# Mutants of a nanobody against a PqqD family protein

The target is a PqqD family protein from unclassified Candidatus Rokubacteria: MILSKSPATAWRVIEGEAVILSLDTKVFRGLNAVGSRVWELIDGRRSVDEIVTEIVGEFEVAPEVATRDVGTFVAELLEKRLVTAAPP

The starting nanobody, numbered sequentially rather than by an antibody scheme, is: DVQLVESGGGLVQAGGSLRLSCAASGFTFSYATMYWGRQAPGKGREWVSGINDVGGYTAYASSVKGRFTISRDNAKNTLYLQMNNLKPEDTALYYCAKGPFGWWGDPDYWGQGTQVTVSS

Structure prediction before any mutation:
Amino acid sequence: MILSKSPATAWRVIEGEAVILSLDTKVFRGLNAVGSRVWELIDGRRSVDEIVTEIVGEFEVAPEVATRDVGTFVAELLEKRLVTAAPP
Amino acid sequence: DVQLVESGGGLVQAGGSLRLSCAASGFTFSYATMYWGRQAPGKGREWVSGINDVGGYTAYASSVKGRFTISRDNAKNTLYLQMNNLKPEDTALYYCAKGPFGWWGDPDYWGQGTQVTVSS
Repeated sequence: MILSKSPATAWRVIEGEAVILSLDTKVFRGLNAVGSRVWELIDGRRSVDEIVTEIVGEFEVAPEVATRDVGTFVAELLEKRLVTAAPP
Repeated sequence: DVQLVESGGGLVQAGGSLRLSCAASGFTFSYATMYWGRQAPGKGREWVSGINDVGGYTAYASSVKGRFTISRDNAKNTLYLQMNNLKPEDTALYYCAKGPFGWWGDPDYWGQGTQVTVSS
């Protein structure tokens, strides 16, 4: 499954951190540094596993910890309809 | 289990300083936005300060800006609050809190707190 940002979002990066507006709900959400990096990597070209690989390389974290945490975060993004998933 | 243990509170005269510490365990500290809050007797909980996961972005309530400094040491899993020029209205139970992975979002766990009492 390949992840993309939903066309129903607007977002800005301010000092390395993303702020996301859902156009459907009118809710603003702020991301911290690791969340903003995951958001950046969601570009229509990567699966969750590929995003995890990038996070492990950048944040010096155990792969199993990153898999759990990134996976949960992506599930939240999908549930909130901030991202979409499609077959490769 | 998530644990947040605050320390460093005490009795101090107005104009004095204290440094609070919060020792964190049971989660990946370096992924979390962290907060300080406080609760004065008979009042609701008040947000005091926040710091992002890597420590590069900080925010403060207007009542403490310029006097308090939030910081973190991710190698030691510890959050700090340096409180300078303390005032009697700063008297409160101070507690740290963790945000969820990836978000500047509502805290999902709060510590038990450390008492700060500022006498005139």

Every structure and binding outcome here is predicted, and none is measured.

1. The first mutant is F101->I. In the binder's CDR3, F101 rests against target residues V34, D69, V70 and F73. Scoring this mutation suggests far poorer binding to the target. No reliable complex emerges, perhaps because a smaller, branched side chain cannot cover this helical surface as the flat ring does. The starting design remains the parent, the design on which the next mutant is built.

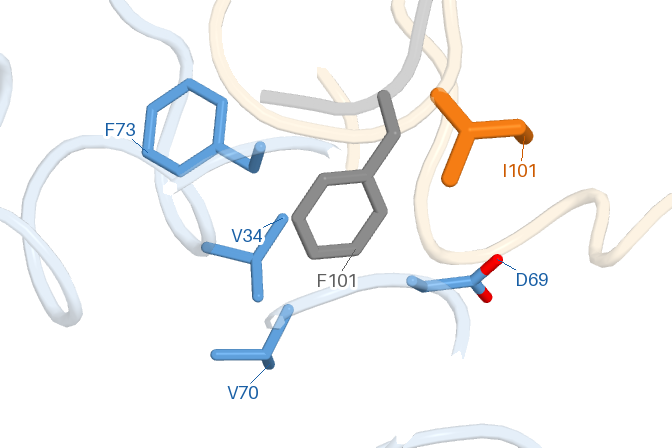
F101->I is laid onto the parent's pose, with the old side chain gray, the new one orange and target residues V34, D69, V70 and F73 blue. Each close-up shows one of several predicted models, with close polar atoms joined by dashes; the text follows the consensus of the predictions, so the two can differ.

2. Y57->K + F101->R changes a CDR2 tyrosine that grazes the target's E15 and E17, along with the same CDR3 phenylalanine. According to the structural model, the pair greatly decreases binding. The binder cannot be placed with confidence. A charge on the largely nonpolar patch around target V34 and F73 is a plausible cause, though the two mutations are not separated here.

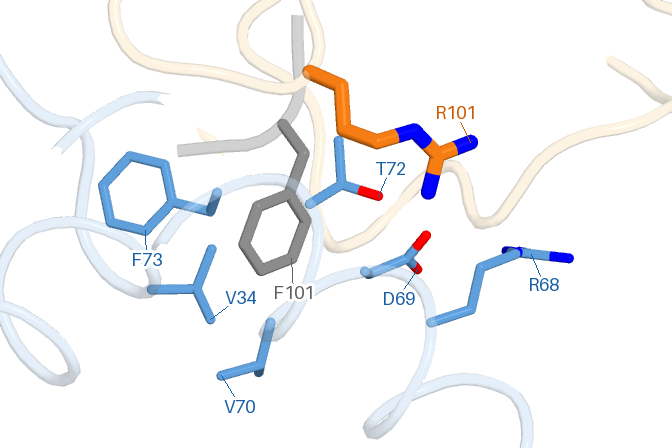
F101->R is laid onto the parent's pose beside target V34, R68, D69, V70 and F73.

3. S30->R + Y31->I alters CDR1. S30 has no stable contact, while Y31 lies against target V34, F59 and V61 and hydrogen-bonds through its backbone to target N32. Given both mutations, the model would expect improved binding. R30 hydrogen-bonds to the target backbone at F59 and E60, and I31 keeps the packing on V34 and F59, although the binder's N52 and D53 lose some contacts. Either mutation could account for the gain, and both pass into the new parent.

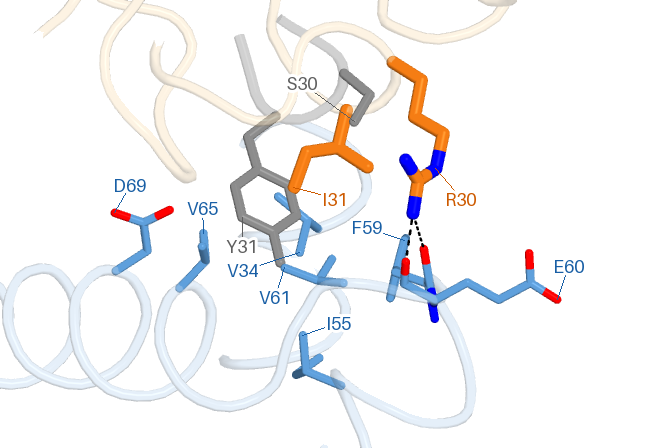
S30->R + Y31->I is shown with target V34, F59, E60 and V61.

4. T28->E replaces a CDR1 threonine that only brushes target V61 and V65. Once it is made, the predicted interaction is undermined. E28 does pack against V61, but an acid probably gains little beside a nonpolar residue and may be repelled by the target's nearby E60.

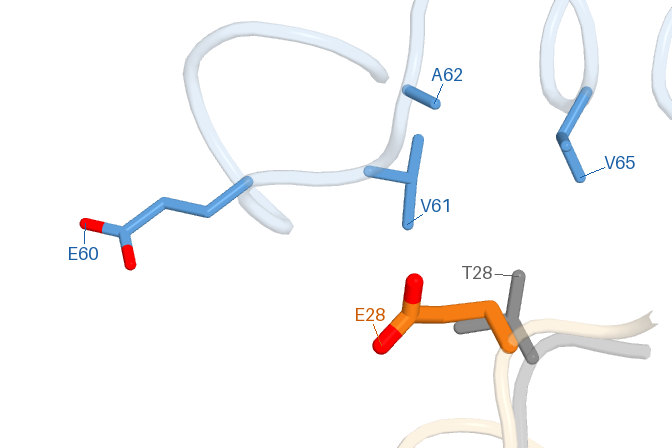
T28->E appears beside target E60, V61, A62 and V65.

5. V54->N changes a CDR2 residue that has no lasting target contact in the current parent. Its computed effect on binding is positive. N54 makes no lasting contact either, so the contacts do not explain the gain; asparagine may simply suit this loop better. The mutant becomes the parent.

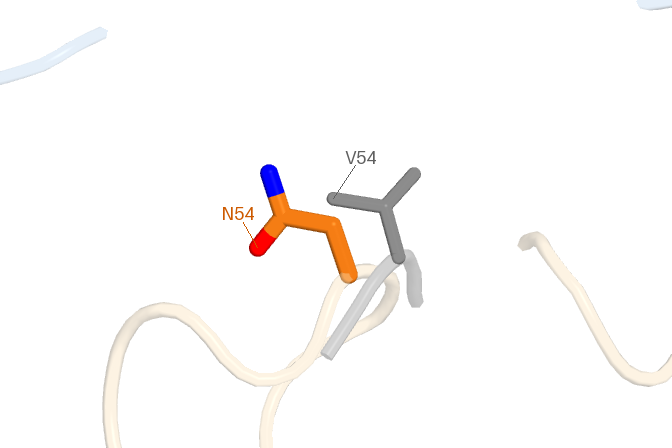
V54->N is shown with no target residue close enough to draw.

6. F101->H + G102->L changes both the ring lying on the target's helices and the next CDR3 residue, whose backbone hydrogen-bonds to that of target N32. Against the parent, the pair is predicted to leave the nanobody a far poorer binder. No dependable pose is found. Histidine may be too polar for the patch, leucine too bulky for the glycine's place, or both.

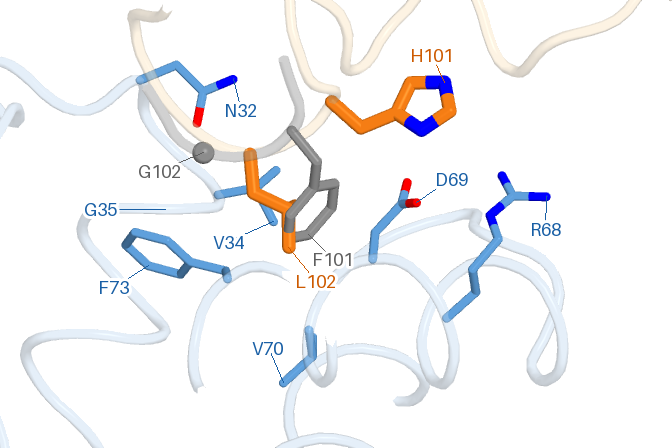
F101->H + G102->L is drawn with target N32, V34, D69, V70 and F73.

7. G102->P changes only the glycine that pairs with the backbone of target N32. Scoring it suggests much poorer binding, and the complex is no longer modelled with confidence. Proline lacks a backbone amide hydrogen and restricts the loop's shape, either of which could disrupt a close pairing of backbones.

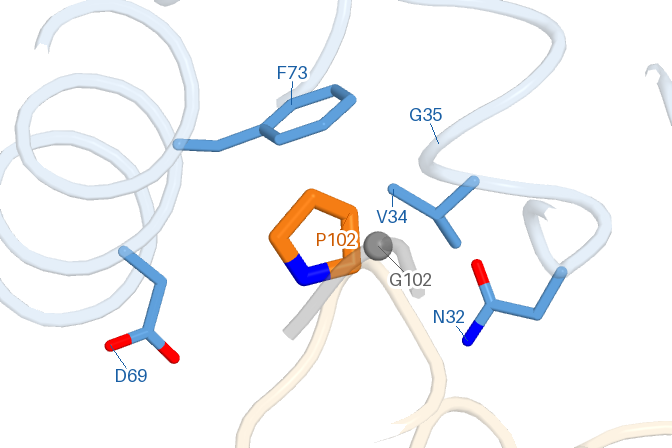
G102->P is shown near target N32, V34, G35 and F73.

8. T28->Y returns to the CDR1 threonine, now in marginal contact with target V61. According to the structural model, it sharply decreases binding. Y28 packs against target I55, V61 and A66, and the backbone of binder G26 gains a hydrogen bond to target R68, but binder T33 loses its bond to target N32. Accommodating the ring may shift the binder away from more useful contacts.

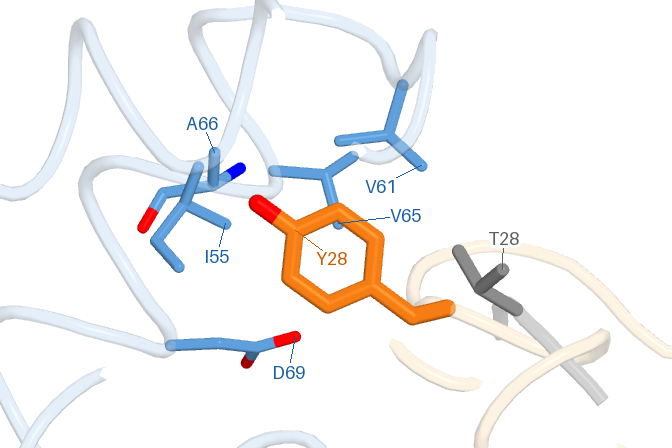
T28->Y appears with target I55, V61, V65 and A66.

9. F101->N puts a small amide in place of the ring that contacts target V34, D69, V70 and F73. Given this mutation, the model would expect greatly diminished binding. It finds no convincing placement for the binder. As with isoleucine, the likely problem is the loss of a broad nonpolar face.

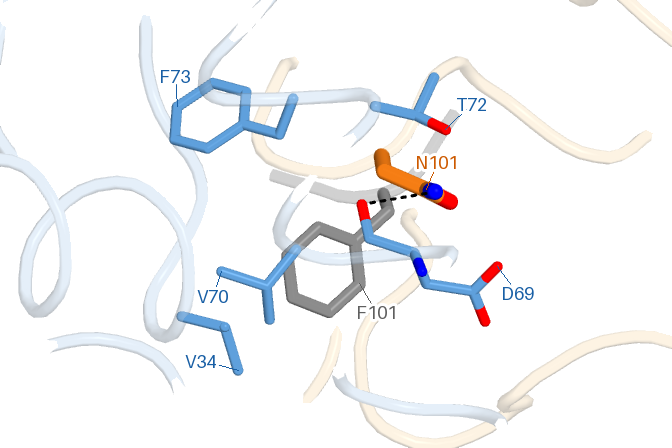
F101->N is drawn beside target V34, D69, V70 and F73.

10. G102->H introduces a ring where the binder's backbone meets that of target N32. Once it is made, the modelled interaction is severely undermined. The pose becomes uncertain, possibly because the two chains approach too closely here to admit a side chain.

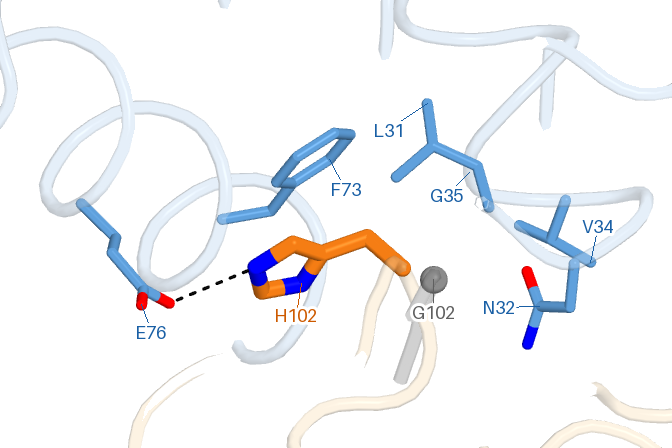
G102->H is shown among target L31, N32, V34, G35 and F73.

11. D53->E + F101->Y lengthens a CDR2 acid near the target's like-charged E17 and adds a hydroxyl to the ring resting on target V34 and F73. The predicted effect on binding is strongly negative. No trustworthy complex results. The hydroxyl may be hard to bury, or the longer acid may worsen the repulsion; this mutant cannot distinguish the two.

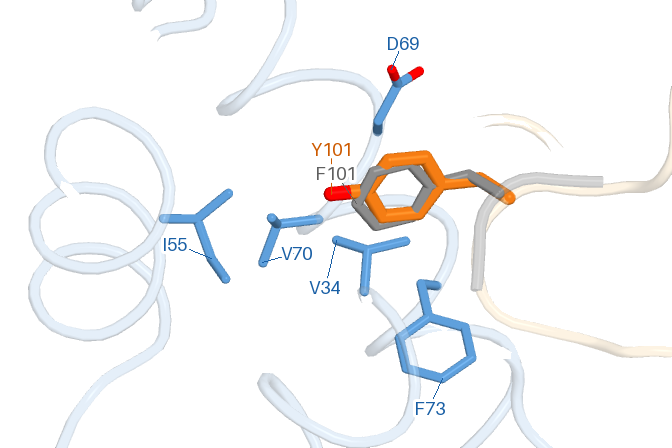
F101->Y is shown with target V34, I55, D69, V70 and F73.

12. I31->Y restores the starting tyrosine where isoleucine sits against target V34 and F59. Against the parent, it is predicted to make a much poorer binder. Y31 contacts target F59 and E60, bonding to the E60 backbone, but leaves V34. Binder T28 gains contacts, while R30 and T33 lose their hydrogen bonds to target F59 and N32, respectively. Compact isoleucine seems to fit better, which suggests that it contributes to the gain in mutant 3.

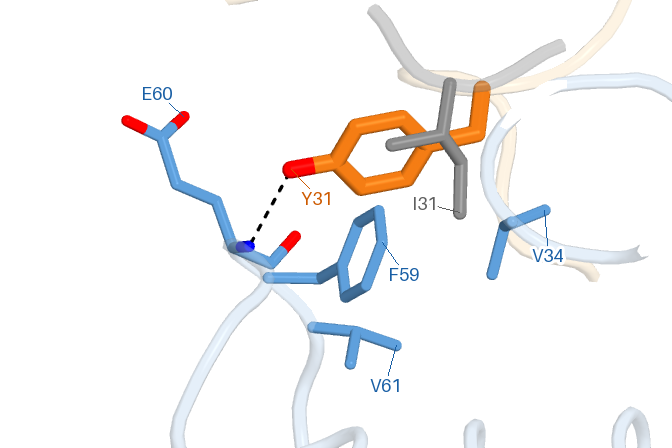
I31->Y appears beside target V34, F59, E60 and V61.

13. D108->E lengthens a CDR3 acid that makes no consistent contact with the target. Scoring it suggests better binding. E108 also stays out of contact, but packing appears elsewhere: binder I31, N52 and D53 now meet target V61, E17 and N32, respectively. An indirect effect through loop shape is possible. The mutation is carried forward.

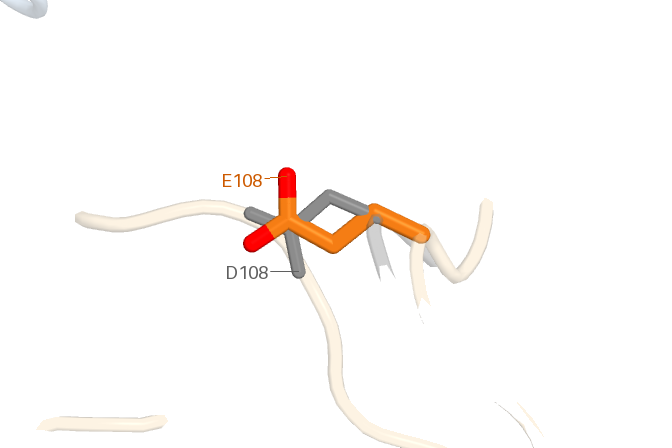
D108->E is shown with no target residue near enough to include.

14. G102->S adds a small side chain at the backbone pairing with target N32. According to the structural model, it greatly decreases binding, leaving no reliable pose. Serine fares like proline and histidine, so the position probably needs glycine itself, for its minimal size or the backbone angles it allows.

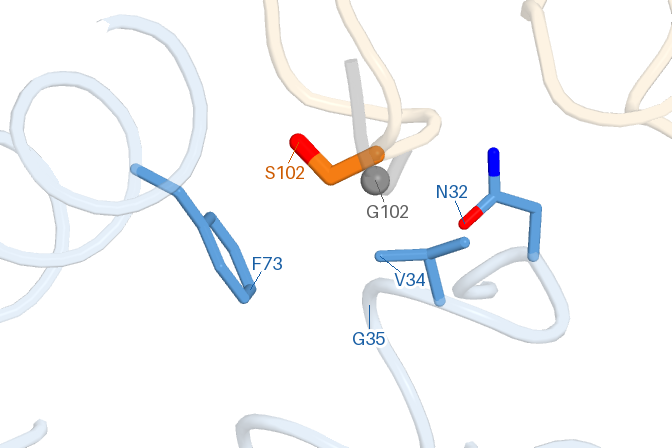
G102->S is drawn with target N32, V34, G35 and F73.

15. T33->Y replaces the CDR1 threonine that hydrogen-bonds to target N32. Given this mutation, the model would expect much diminished binding. Y33 lies against N32 and bonds to the target's E17 and A33 backbone. However, binder N52 loses its hold on E17, and I31 parts from target V61. The large ring appears to displace contacts worth more than those it adds.

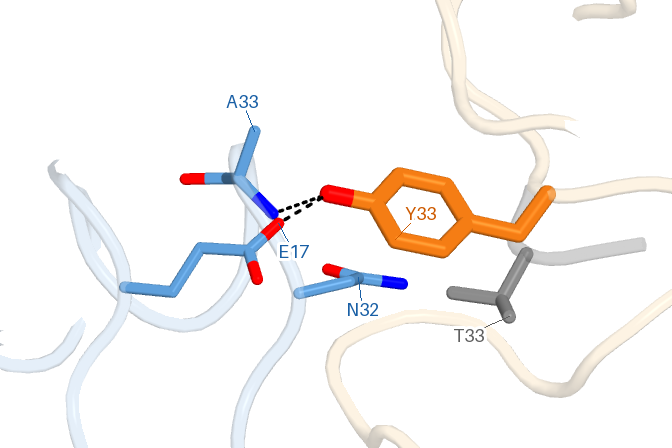
T33->Y is shown beside target E17, N32 and A33.

16. D53->W removes an acid that sits near target E17, packs against target N32 and A33, and hydrogen-bonds to the backbone of A33 and V34. Once it is made, the predicted interaction is badly undermined. W53 retains only the A33 packing, and binder N52 loses E17, although binder W104 gains contacts. Aspartate probably caps the start of the target helix, a role that would outweigh the cost of a nearby like charge.

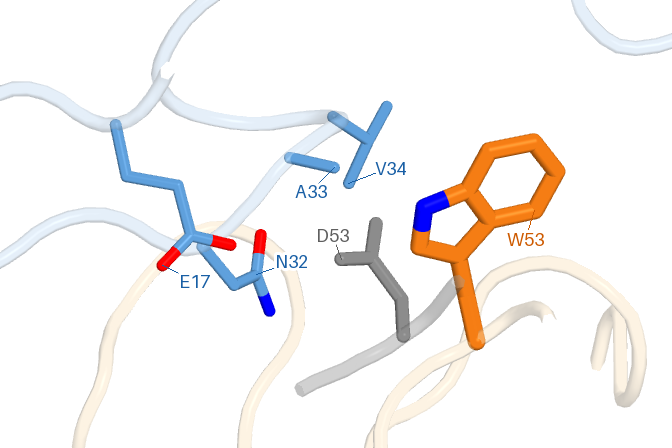
D53->W appears with target E17, N32, A33 and V34.

17. W103->M changes a CDR3 tryptophan that spans target R29, L31, F73, L77 and K80 and hydrogen-bonds to E76. The computed effect on binding is strongly negative. M103 reaches only L31 and F73, and binder W104 loses its packing on target N32. Methionine is nonpolar too, but it seems too slender for this site and cannot donate the hydrogen bond.

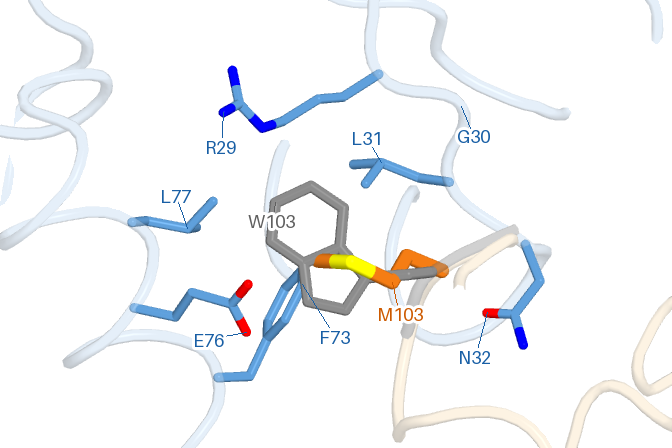
W103->M is drawn among target R29, L31, F73, E76 and L77.

18. R30->S + Y57->K removes the arginine bonded to the target backbone at F59 and E60 and replaces the tyrosine that skims target E15 and E17. Against the parent, the pair is predicted to make a better binder. S30 scarcely reaches E60, while K57 packs against E17 and forms a salt bridge with it. That charge pairing is a likely source of the gain, though neither mutation is tested alone. Both enter the parent.

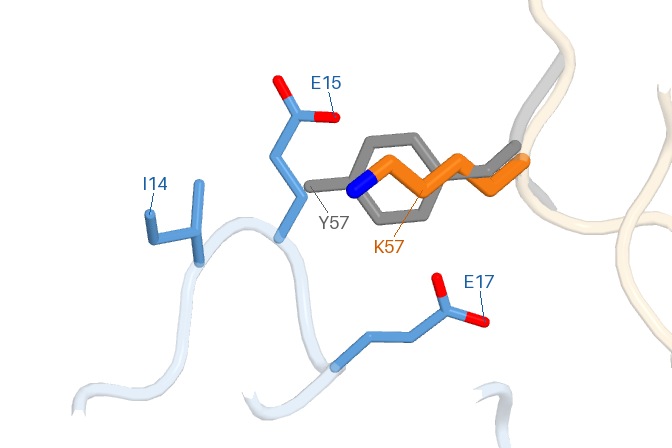
Y57->K is shown beside target I14, E15 and E17.

19. W104->Q replaces a CDR3 tryptophan that lies along target G30, L31 and N32, hydrogen-bonds to E17 and pairs backbones with G30. Scoring it suggests far poorer binding. Yet Q104 keeps these contacts and adds a bond to the backbone of target L31, while binder K57 gains one to that of target I14. The contacts do not explain the loss, which may reflect the greater bulk and rigidity of tryptophan.

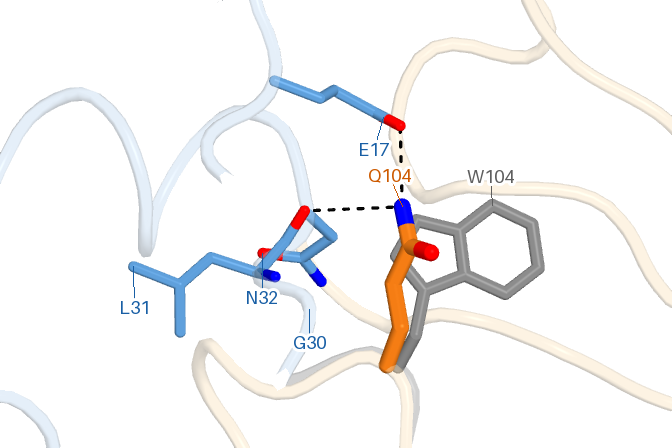
W104->Q appears with target E17, G30, L31 and N32.

The best design overall is mutant 18, which differs from the start by Y31->I + V54->N + Y57->K + D108->E. Its interface is modelled with confidence, and it is predicted to bind far better than the starting nanobody.

Its sequence is: DVQLVESGGGLVQAGGSLRLSCAASGFTFSIATMYWGRQAPGKGREWVSGINDNGGKTAYASSVKGRFTISRDNAKNTLYLQMNNLKPEDTALYYCAKGPFGWWGDPEYWGQGTQVTVSS

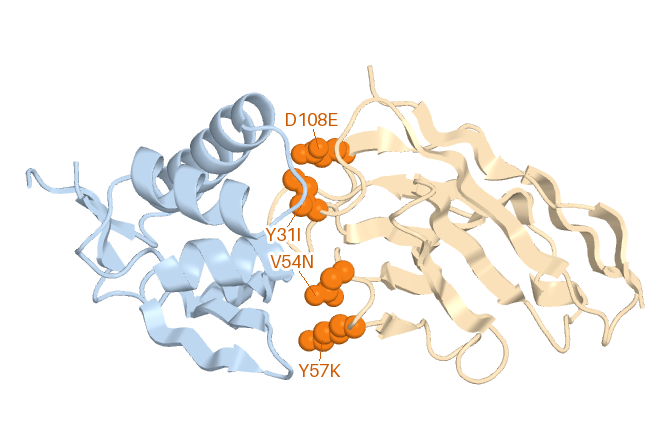
The whole final complex shows the target in pale blue and the binder in pale orange, with side chains that differ from the start as orange spheres.

Against this target, the predictions favor an interface carried by the binder's CDR3. They call for phenylalanine at 101 on the target's V34, V70 and F73 patch, and glycine at 102 against the backbone of target N32. Tryptophan is preferred both at 103, between the target's strand and helix, and at 104, along that strand.

Around this core, they favor compact side chains: isoleucine at 31 against target V34, F59 and V61, threonine at 33 bonded to target N32, and aspartate at 53 by the backbone of target A33 and V34. The target's E17 is best met by hydrogen-bond donors and a positive charge, here the binder's N52, W104 and K57. Binder N54 and E108 are also preferred, without any direct contact to explain why.

The predictions argue against replacing G102, shrinking the aromatic residues at 101, 103 and 104, putting glutamate at 28, or introducing large rings at 28, 31, 33 or 53. Several such mutants make new contacts and are still expected to bind less well, so each added contact should be weighed against what it displaces.